Reshaping an antibody interface against a fungal ferroxidase

The target was a ferroxidase from the Dikarya group of fungi, possibly a single domain of a larger protein. The site covered one face of its strands, the neighbouring loops and the edge of a helix, mixing hydrophobic patches with exposed backbone and charged side chains.

Target sequence: MDEYHALSDKAMDDILATLEEVVETRGNTNHEVDYHSGVLTLHLGQSGTYVINKQPPNKQIWLSSPISGPKRYDYHEETRTWVYSRDNRTLDGLLSEELSTIFGEPIKFSLD

Starting antibody Fv: VH: QVQLQESGAELMKPGASVKLSCKTSGYTFTFGAIEWLKQRPGHGLEWVGEIDPRYGDTKYNEKFKGRATFTADTSSNMAYMQLSSLTTEDSAIYYCARPNLQNIFSIGYWGQGTSVTVSS VL: DIVMTQSPSSLSVSAGEKVTLSCKSSQSVLNEIINQILLAWYQQKPGQAPKLLIYGASTRFSGVPDRFTGSGSGTDFTLTISSVQAEDLAVYYCQNSDFDTITFGAGTKLELK

The two are predicted to dock like this:
């Protein structure tokens, strides 16, 4: 459990740092990011709302994407990535792709 | 303006299959799932399932698993539901809909519905 | 699976009256991790598709008049119409969703006297 919190807290902090920069430099008054108690909420106005949260009972990170719906990510130690087993996509890859689409320019997330 | 335009009414015989269509406009088709819902008189609303048009993932209500099939065509912004082995219990209005982008656990926009009548 | 129970099944009121509709879930619809109540209300007028009124138990969807108010917590939820209008003649549904399923109540039919 302590290892899960260390890994998931780092992932959430890295996501938050990237989103804070994106909202500050490319966003408008309808864009806001908030992080409390393991729950990250990203408001993107008409593009909708992302929720990204730690799910300690399952040792997962959960994502509610307005584009692709709910995803559940497990940490894979051998690749050091958060992966959703159903589609084999990474959390940072999905966020990079979807936010680049929403903002119309490259946005890269790296969870290392 | 978000719109979901469904295909016209269907009159079917028991045992047949029907394919319903849902044309979307006014938003990016790959943004959000397409939900399918059934409404029989006296039975309220029942979720049939959903398709994620971006990645092709599907979820089905257990009651319809094996009989309902969802597809999507991102080149034409069309979603489809095929329902096989029809019985009179399948006579209903079927809706396509999409989630509220502010809260994906709620359904923000609905088509006008397609009436399916199954009679011998 | 979660069961959503609505009461009454139908209700007749005069225009201008306050109406309270009940929705009860068989288990909590609060997602405690994200602190969100996964409860929505819909209005369906005769011959029309449903329309979203309330999500998150208490948040009005865009364009919904102020007379519609959602409230409640745990397993007990209400939709209140503070002053019923003629155009409010409809069936009202509550709904829960999680990551896997979407479930509706049986509906409450609102009629005007």

All structures and outcomes here were computed by structure prediction, not measured. Antibody residues are labelled HC (heavy chain) or LC (light chain), and all others belong to the target. Numbering runs sequentially along each chain rather than by an antibody scheme. Each variant was built on and compared with the template, the best design up to that point.

The first variant combined LC Val29 to Leu with LC Phe99 to Ala and was a far poorer predicted binder. LC Val29 in CDR-L1 had made no steady contact, while LC Phe99 in CDR-L3 had rested against Trp62, Pro70 and Arg72. Removing the ring may have cost this design an anchor, but the variant could not be placed reliably on the target, and neither mutation could be blamed individually.

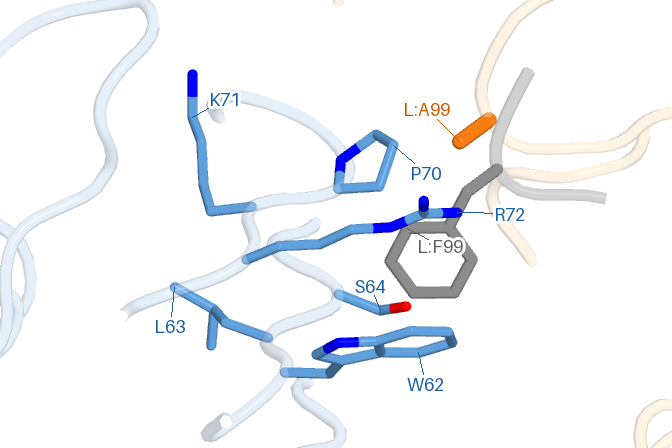
LC Phe99 to Ala near Trp62, Pro70 and Arg72, with the old side chain in gray, the new one in orange and target residues in blue. Throughout, dashed lines are the polar contacts of just the one model drawn; the text goes by what most predictions agree on, which may be fewer bonds.

HC Leu101 to Pro, HC Ile104 to Gln, LC Val29 to Leu and LC Ile37 to Met were together expected to help greatly. In CDR-H3, HC Pro101 kept the backbone hydrogen bond to Thr49 but gave up the leucine's contact with Pro66. HC Ile104 had lain against Ser64 and Gly69, whereas glutamine hydrogen-bonded to Ser64 and the Thr49 backbone and packed along Ser64 to Pro66. Its amide plausibly suited this polar stretch.

In CDR-L1, the longer LC Leu29 and LC Met37 reached Trp62 and Val51, where their predecessors had no steady partners. HC Phe105 also settled against Ser64 and Pro70, although HC Asp57 lost its salt bridge to Lys71. All four mutations entered the template, with the credit shared.

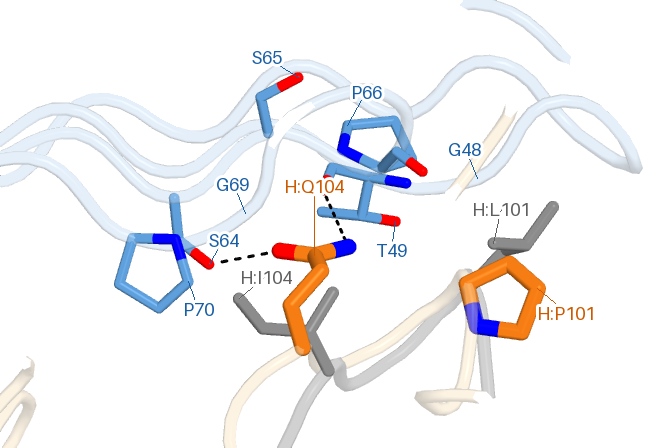
HC Ile104 to Gln and HC Leu101 to Pro beside Thr49, Ser64, Ser65 and Pro66.

Next came HC Phe31 to Trp, HC Phe105 to Tyr and LC Leu30 to Gly, giving a better predicted binder. The phenylalanine in CDR-H1 had touched Ile67 and Thr101, and the broader tryptophan spanned Ser47, Ile67 and Ile102, a largely hydrophobic patch suited to a big ring. HC Tyr105 preserved the contacts with Ser64 and Pro70. LC Gly30 gave up Pro57 and only grazed Gln55, but the backbone of LC Leu29 now bonded to Gln55, perhaps because glycine let the loop adjust. All three were carried forward.

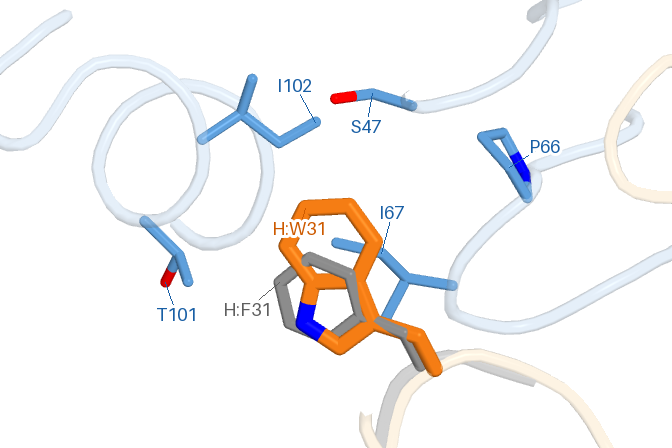
HC Phe31 to Trp among Ser47, Ile67, Thr101 and Ile102.

The pairing of HC Tyr55 to Gln with HC Tyr105 to Val was predicted to be tolerated, with no clear change. HC Tyr55 in CDR-H2 had packed against Ser68, Arg89 and Glu97, hydrogen-bonding to the latter two, and glutamine retained only Arg89. Valine held Pro70 but let go of Ser64. LC Asp100 lost its salt bridge to Arg72, while new bonds to the Pro70 and Ser37 backbones may have compensated. The template was unchanged.

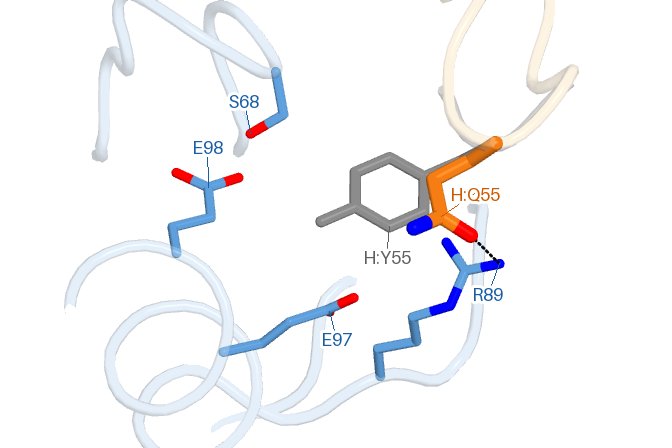
HC Tyr55 to Gln near Ser68, Arg89 and Glu97.

HC Tyr55 to Glu together with HC Pro101 to Glu was expected to hurt. HC Glu55 formed a salt bridge with Arg89 but abandoned Ser68 and Glu97. HC Glu101 kept the Thr49 backbone bond and touched Gly48, without finding a positive partner. Elsewhere, LC Asp100 lost its salt bridge to Arg86. Adding negative charge against an already acidic target may have cost more than the new ion pair returned, and the pair was dropped.

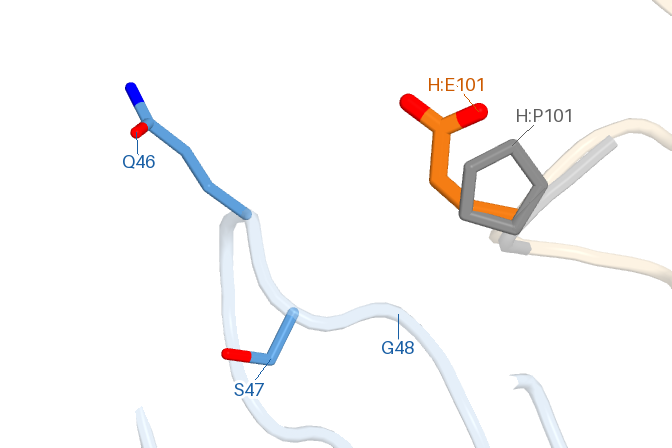
HC Pro101 to Glu beside Gln46, Ser47 and Gly48.

A variant with HC Asp57 to Pro, LC Leu29 to Val and LC Phe99 to Tyr was expected to be a much weaker binder. Locally, the changes looked reasonable. Proline removed a negative charge near Asp87, valine kept the Gln55 bond and touched Trp62, and tyrosine traded Pro70 for packing and a hydrogen bond with Tyr84. However, HC Gln104 lost its bonds to Thr49, Ser64 and Ser65, suggesting that the fit had shifted at the centre of the site. None was retained.

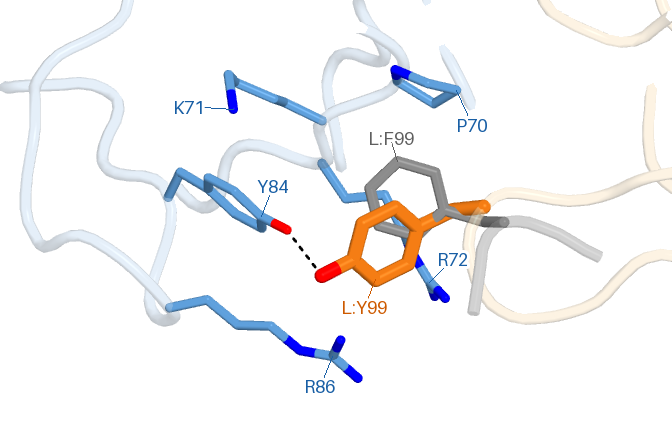
LC Phe99 to Tyr near Pro70, Lys71, Arg72 and Tyr84.

HC Gly32 to Leu, HC Lys59 to Arg and HC Gln104 to Leu were jointly predicted to be very damaging. No dependable complex emerged, so only the old contacts offered clues. HC Gly32 had bonded backbone to backbone with Ile67, a close approach that might leave no room for leucine. HC Lys59 had leaned on Arg86, and leucine at HC 104 would put nonpolar bulk against polar groups. The template stood.

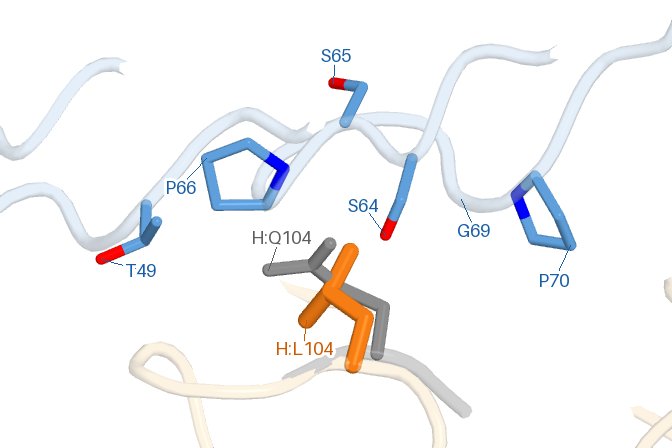
HC Gln104 to Leu beside Thr49, Ser64, Ser65 and Pro66.

Combining HC Tyr55 to Gly with HC Asp57 to Lys produced a poorer predicted binder. Glycine surrendered all the tyrosine's contacts, and neighbouring HC Arg54 lost its salt bridge to Glu97. Lysine replaced the like charge near Asp87 with an opposite one but scarcely reached it, apparently too little to offset those losses. Both were discarded.

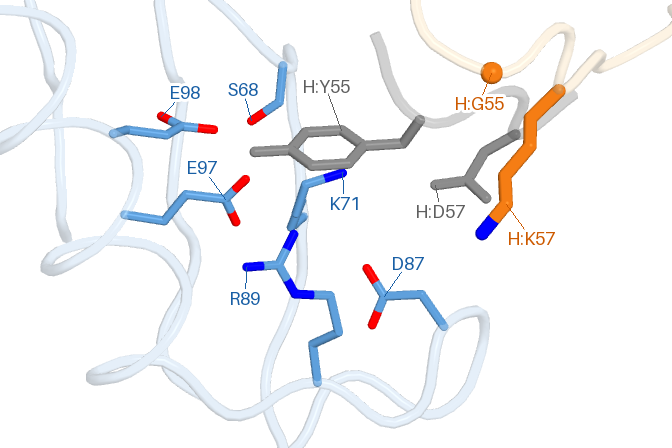
HC Tyr55 to Gly and HC Asp57 to Lys near Asp87, Arg89 and Glu97.

HC Thr30 to Ile, HC Tyr55 to Phe and HC Gln102 to Glu were expected to hurt severely. Either residue at HC 30 merely brushed Ile67. Phenylalanine, lacking the hydroxyl, kept only the packing with Arg89. HC Gln102 had touched Gly48 and bonded to Thr49 and the Gly45 backbone, but glutamate kept only Thr49. A carboxylate cannot donate a hydrogen bond to a backbone carbonyl, which could explain the loss at Gly45. The set was not kept.

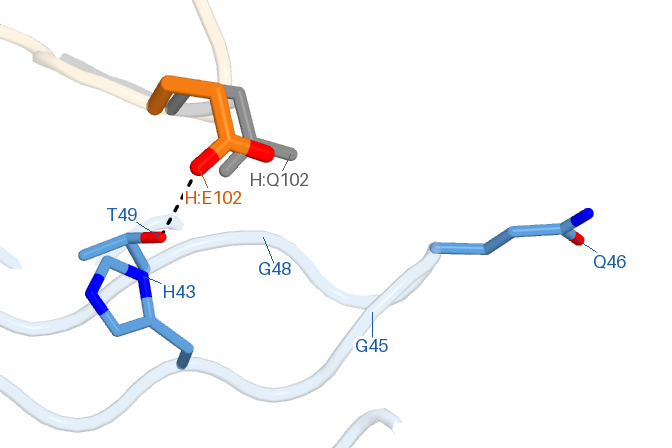
HC Gln102 to Glu near Gly45, Gly48 and Thr49.

With HC Trp31 to Thr, HC Tyr55 to Gln and LC Ile33 to Arg, the antibody was a far poorer predicted binder. Threonine only skimmed Pro66 and Ile67, and glutamine hardly met Arg89. LC Ile33 had simply rested on Val39, whereas arginine added a salt bridge to Asp34 and bonds to the His36 and Val39 backbones. Those gains did not rescue the variant. Since HC Gln55 had been tolerated in another combination, the vacated tryptophan patch was a plausible cause. The template remained.

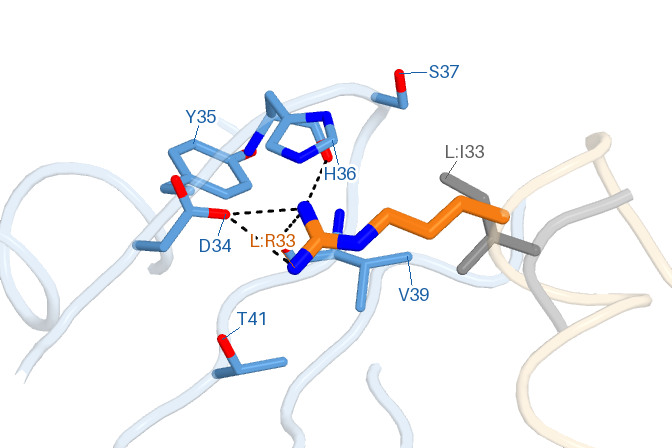
LC Ile33 to Arg near Asp34, His36, Ser37 and Val39.

HC Gln104 to Ala, LC Asn35 to Ala, LC Phe61 to Ala and LC Phe99 to Pro left predicted binding about the same. LC 35 and LC 61 had no steady contact before or after. HC Ala104 made only a backbone bond to Ser64, so the glutamine's network was apparently dispensable in this setting. LC Pro99 kept Pro70, Lys71 and Arg72 and added Trp62, while HC Lys59 bonded to the Pro70 backbone and LC Asp100 to Tyr84. Gains may have balanced losses, and the template was retained.

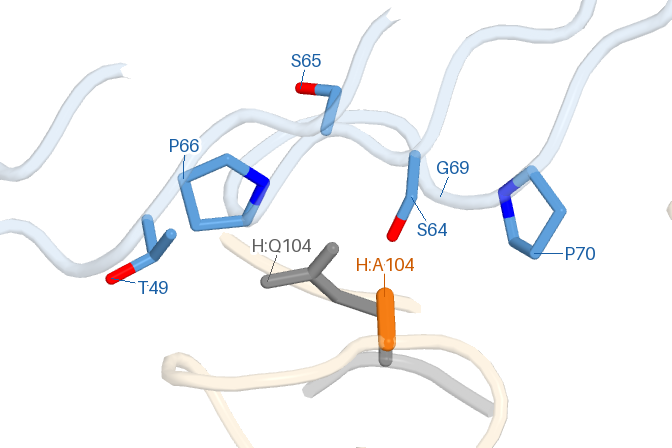
HC Gln104 to Ala beside Thr49, Ser64, Ser65 and Pro66.

The combination of HC Gln102 to Met, HC Tyr105 to Asn, LC Gly30 to Ala and LC Ile33 to Leu was expected to bind much more weakly. Its placement on the target was uncertain. Methionine could not reproduce the glutamine's bonds to Gly45 and Thr49, and asparagine offered Pro70 little nonpolar surface. The subtler LC changes, near Gln55 and Val39, could not be judged separately. All were set aside.

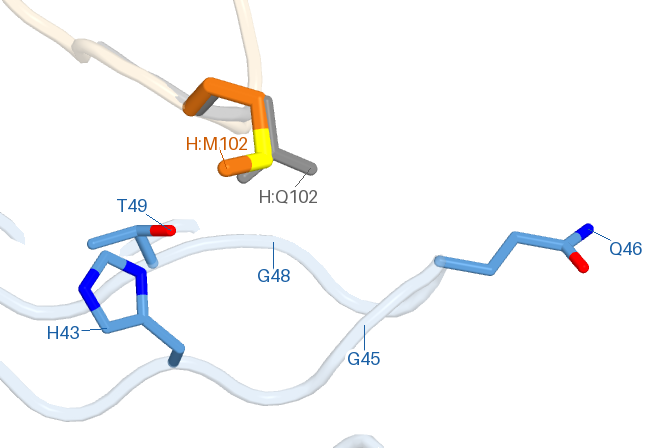
HC Gln102 to Met, overlaid on the template's pose, near Gly45, Gly48 and Thr49.

HC Ala33 to Asn with LC Phe99 to Ala was predicted to be advantageous. HC Ala33 in CDR-H1 had made no steady contact, and asparagine reached the Ser68 backbone with a hydrogen bond. LC Ala99 released Pro70 and Lys71 and sat against Trp62 and Arg72. HC Lys59 gained bonds to Tyr84 and the Pro70 backbone, possibly helped by the ring's removal, and LC Asn31 bonded to the Ser37 backbone. The same LC alanine had appeared in the first variant, so its effect seemed to depend on the surrounding sequence. Both mutations joined the template.

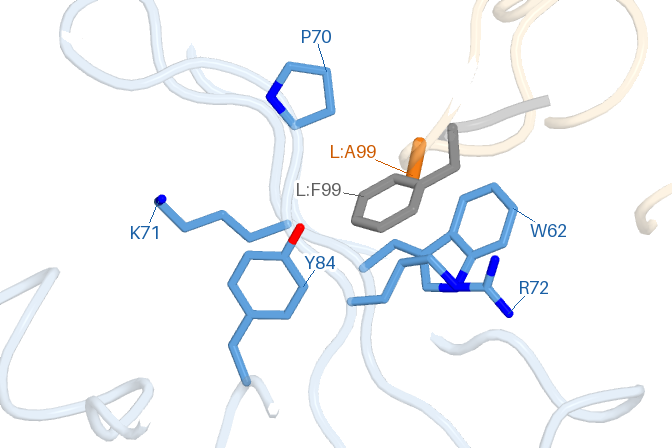
LC Phe99 to Ala near Trp62, Pro70, Arg72 and Tyr84.

HC Trp31 to Ser, LC Leu38 to Asn and LC Asp100 to Tyr were predicted to be highly damaging, and no trustworthy arrangement was found. Small polar residues replaced the tryptophan on Ile67 and Ile102 and the leucine on Trp62. Tyrosine also removed the charge that had paired with Arg72 and Arg86. Any of these could have mattered, and none was adopted.

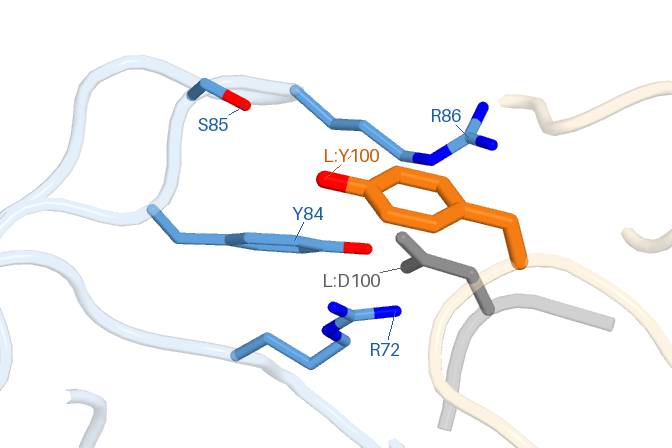
LC Asp100 to Tyr, overlaid on the template's pose, near Arg72, Tyr84 and Arg86.

HC Tyr105 to Asp plus LC Ile33 to Lys was expected to be a far weaker binder. Aspartate left Ser64 and Pro70, and lysine left Val39, barely reaching His36. Adjacent HC Gln104 also lost its bonds to Thr49 and Ser64. Charged groups seemed poor substitutes for these packing side chains, and the template was kept.

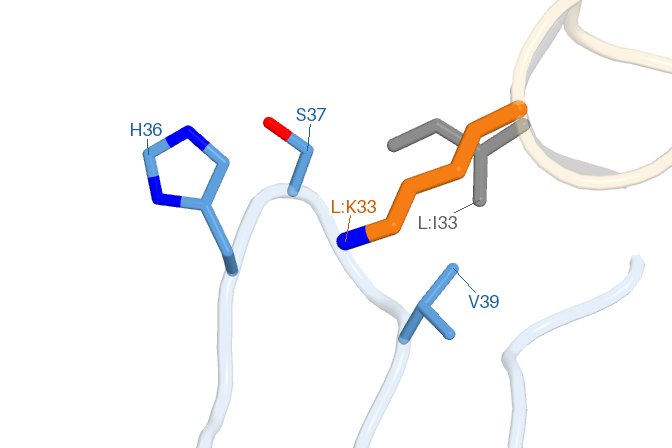
LC Ile33 to Lys near His36, Ser37 and Val39.

The best design overall was the template completed by HC Asn33 and LC Ala99. It also carried HC Trp31, HC Pro101, HC Gln104, HC Tyr105, LC Leu29, LC Gly30 and LC Met37. It was a far better predicted binder than the starting antibody, with a confidently modelled interface.

Final antibody Fv: VH: QVQLQESGAELMKPGASVKLSCKTSGYTFTWGNIEWLKQRPGHGLEWVGEIDPRYGDTKYNEKFKGRATFTADTSSNMAYMQLSSLTTEDSAIYYCARPNPQNQYSIGYWGQGTSVTVSS VL: DIVMTQSPSSLSVSAGEKVTLSCKSSQSLGNEIINQMLLAWYQQKPGQAPKLLIYGASTRFSGVPDRFTGSGSGTDFTLTISSVQAEDLAVYYCQNSDADTITFGAGTKLELK

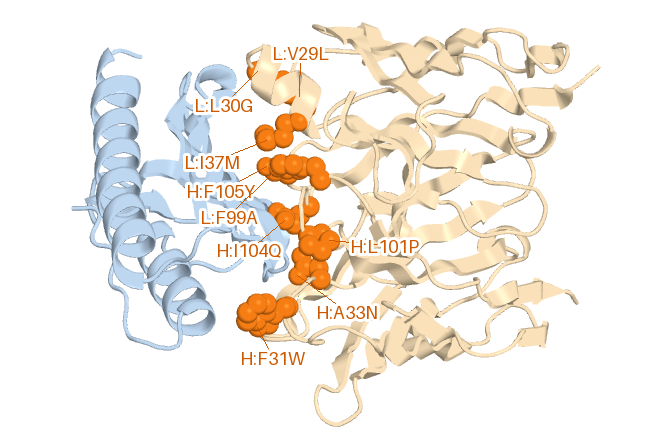
The whole final complex, with the target in pale blue, the antibody in pale orange and side chains that differ from the start as orange spheres.

Because mutations came in groups, the lessons for individual positions remain inferences. The predictions favored a large aromatic at HC 31 over Ile67 and Ile102, tyrosine or another residue with nonpolar surface at HC 105 against Pro70, and hydrophobic side chains at LC 33, LC 37 and LC 38 against Val39, Val51 and Trp62. For the target's exposed backbone they favored neutral amides at HC 33, HC 102 and HC 104, although alanine was tolerated at HC 104, along with backbone bonds from HC Gly32 and HC Pro101. Around the charged rim, the favored design had HC Arg54 and HC Tyr55 facing Glu97, HC Lys59 reaching Tyr84, and LC Asp100 pairing with Arg72 and Arg86. A compact residue sufficed at LC 99 once the other contacts were in place.

The predictions disfavored variants that shrank HC 31, added bulk at HC 32, replaced HC Gln102 or put charge at HC 101, HC 105 or LC 33. A new salt bridge was no guarantee of improvement when packing and hydrogen bonds were lost elsewhere.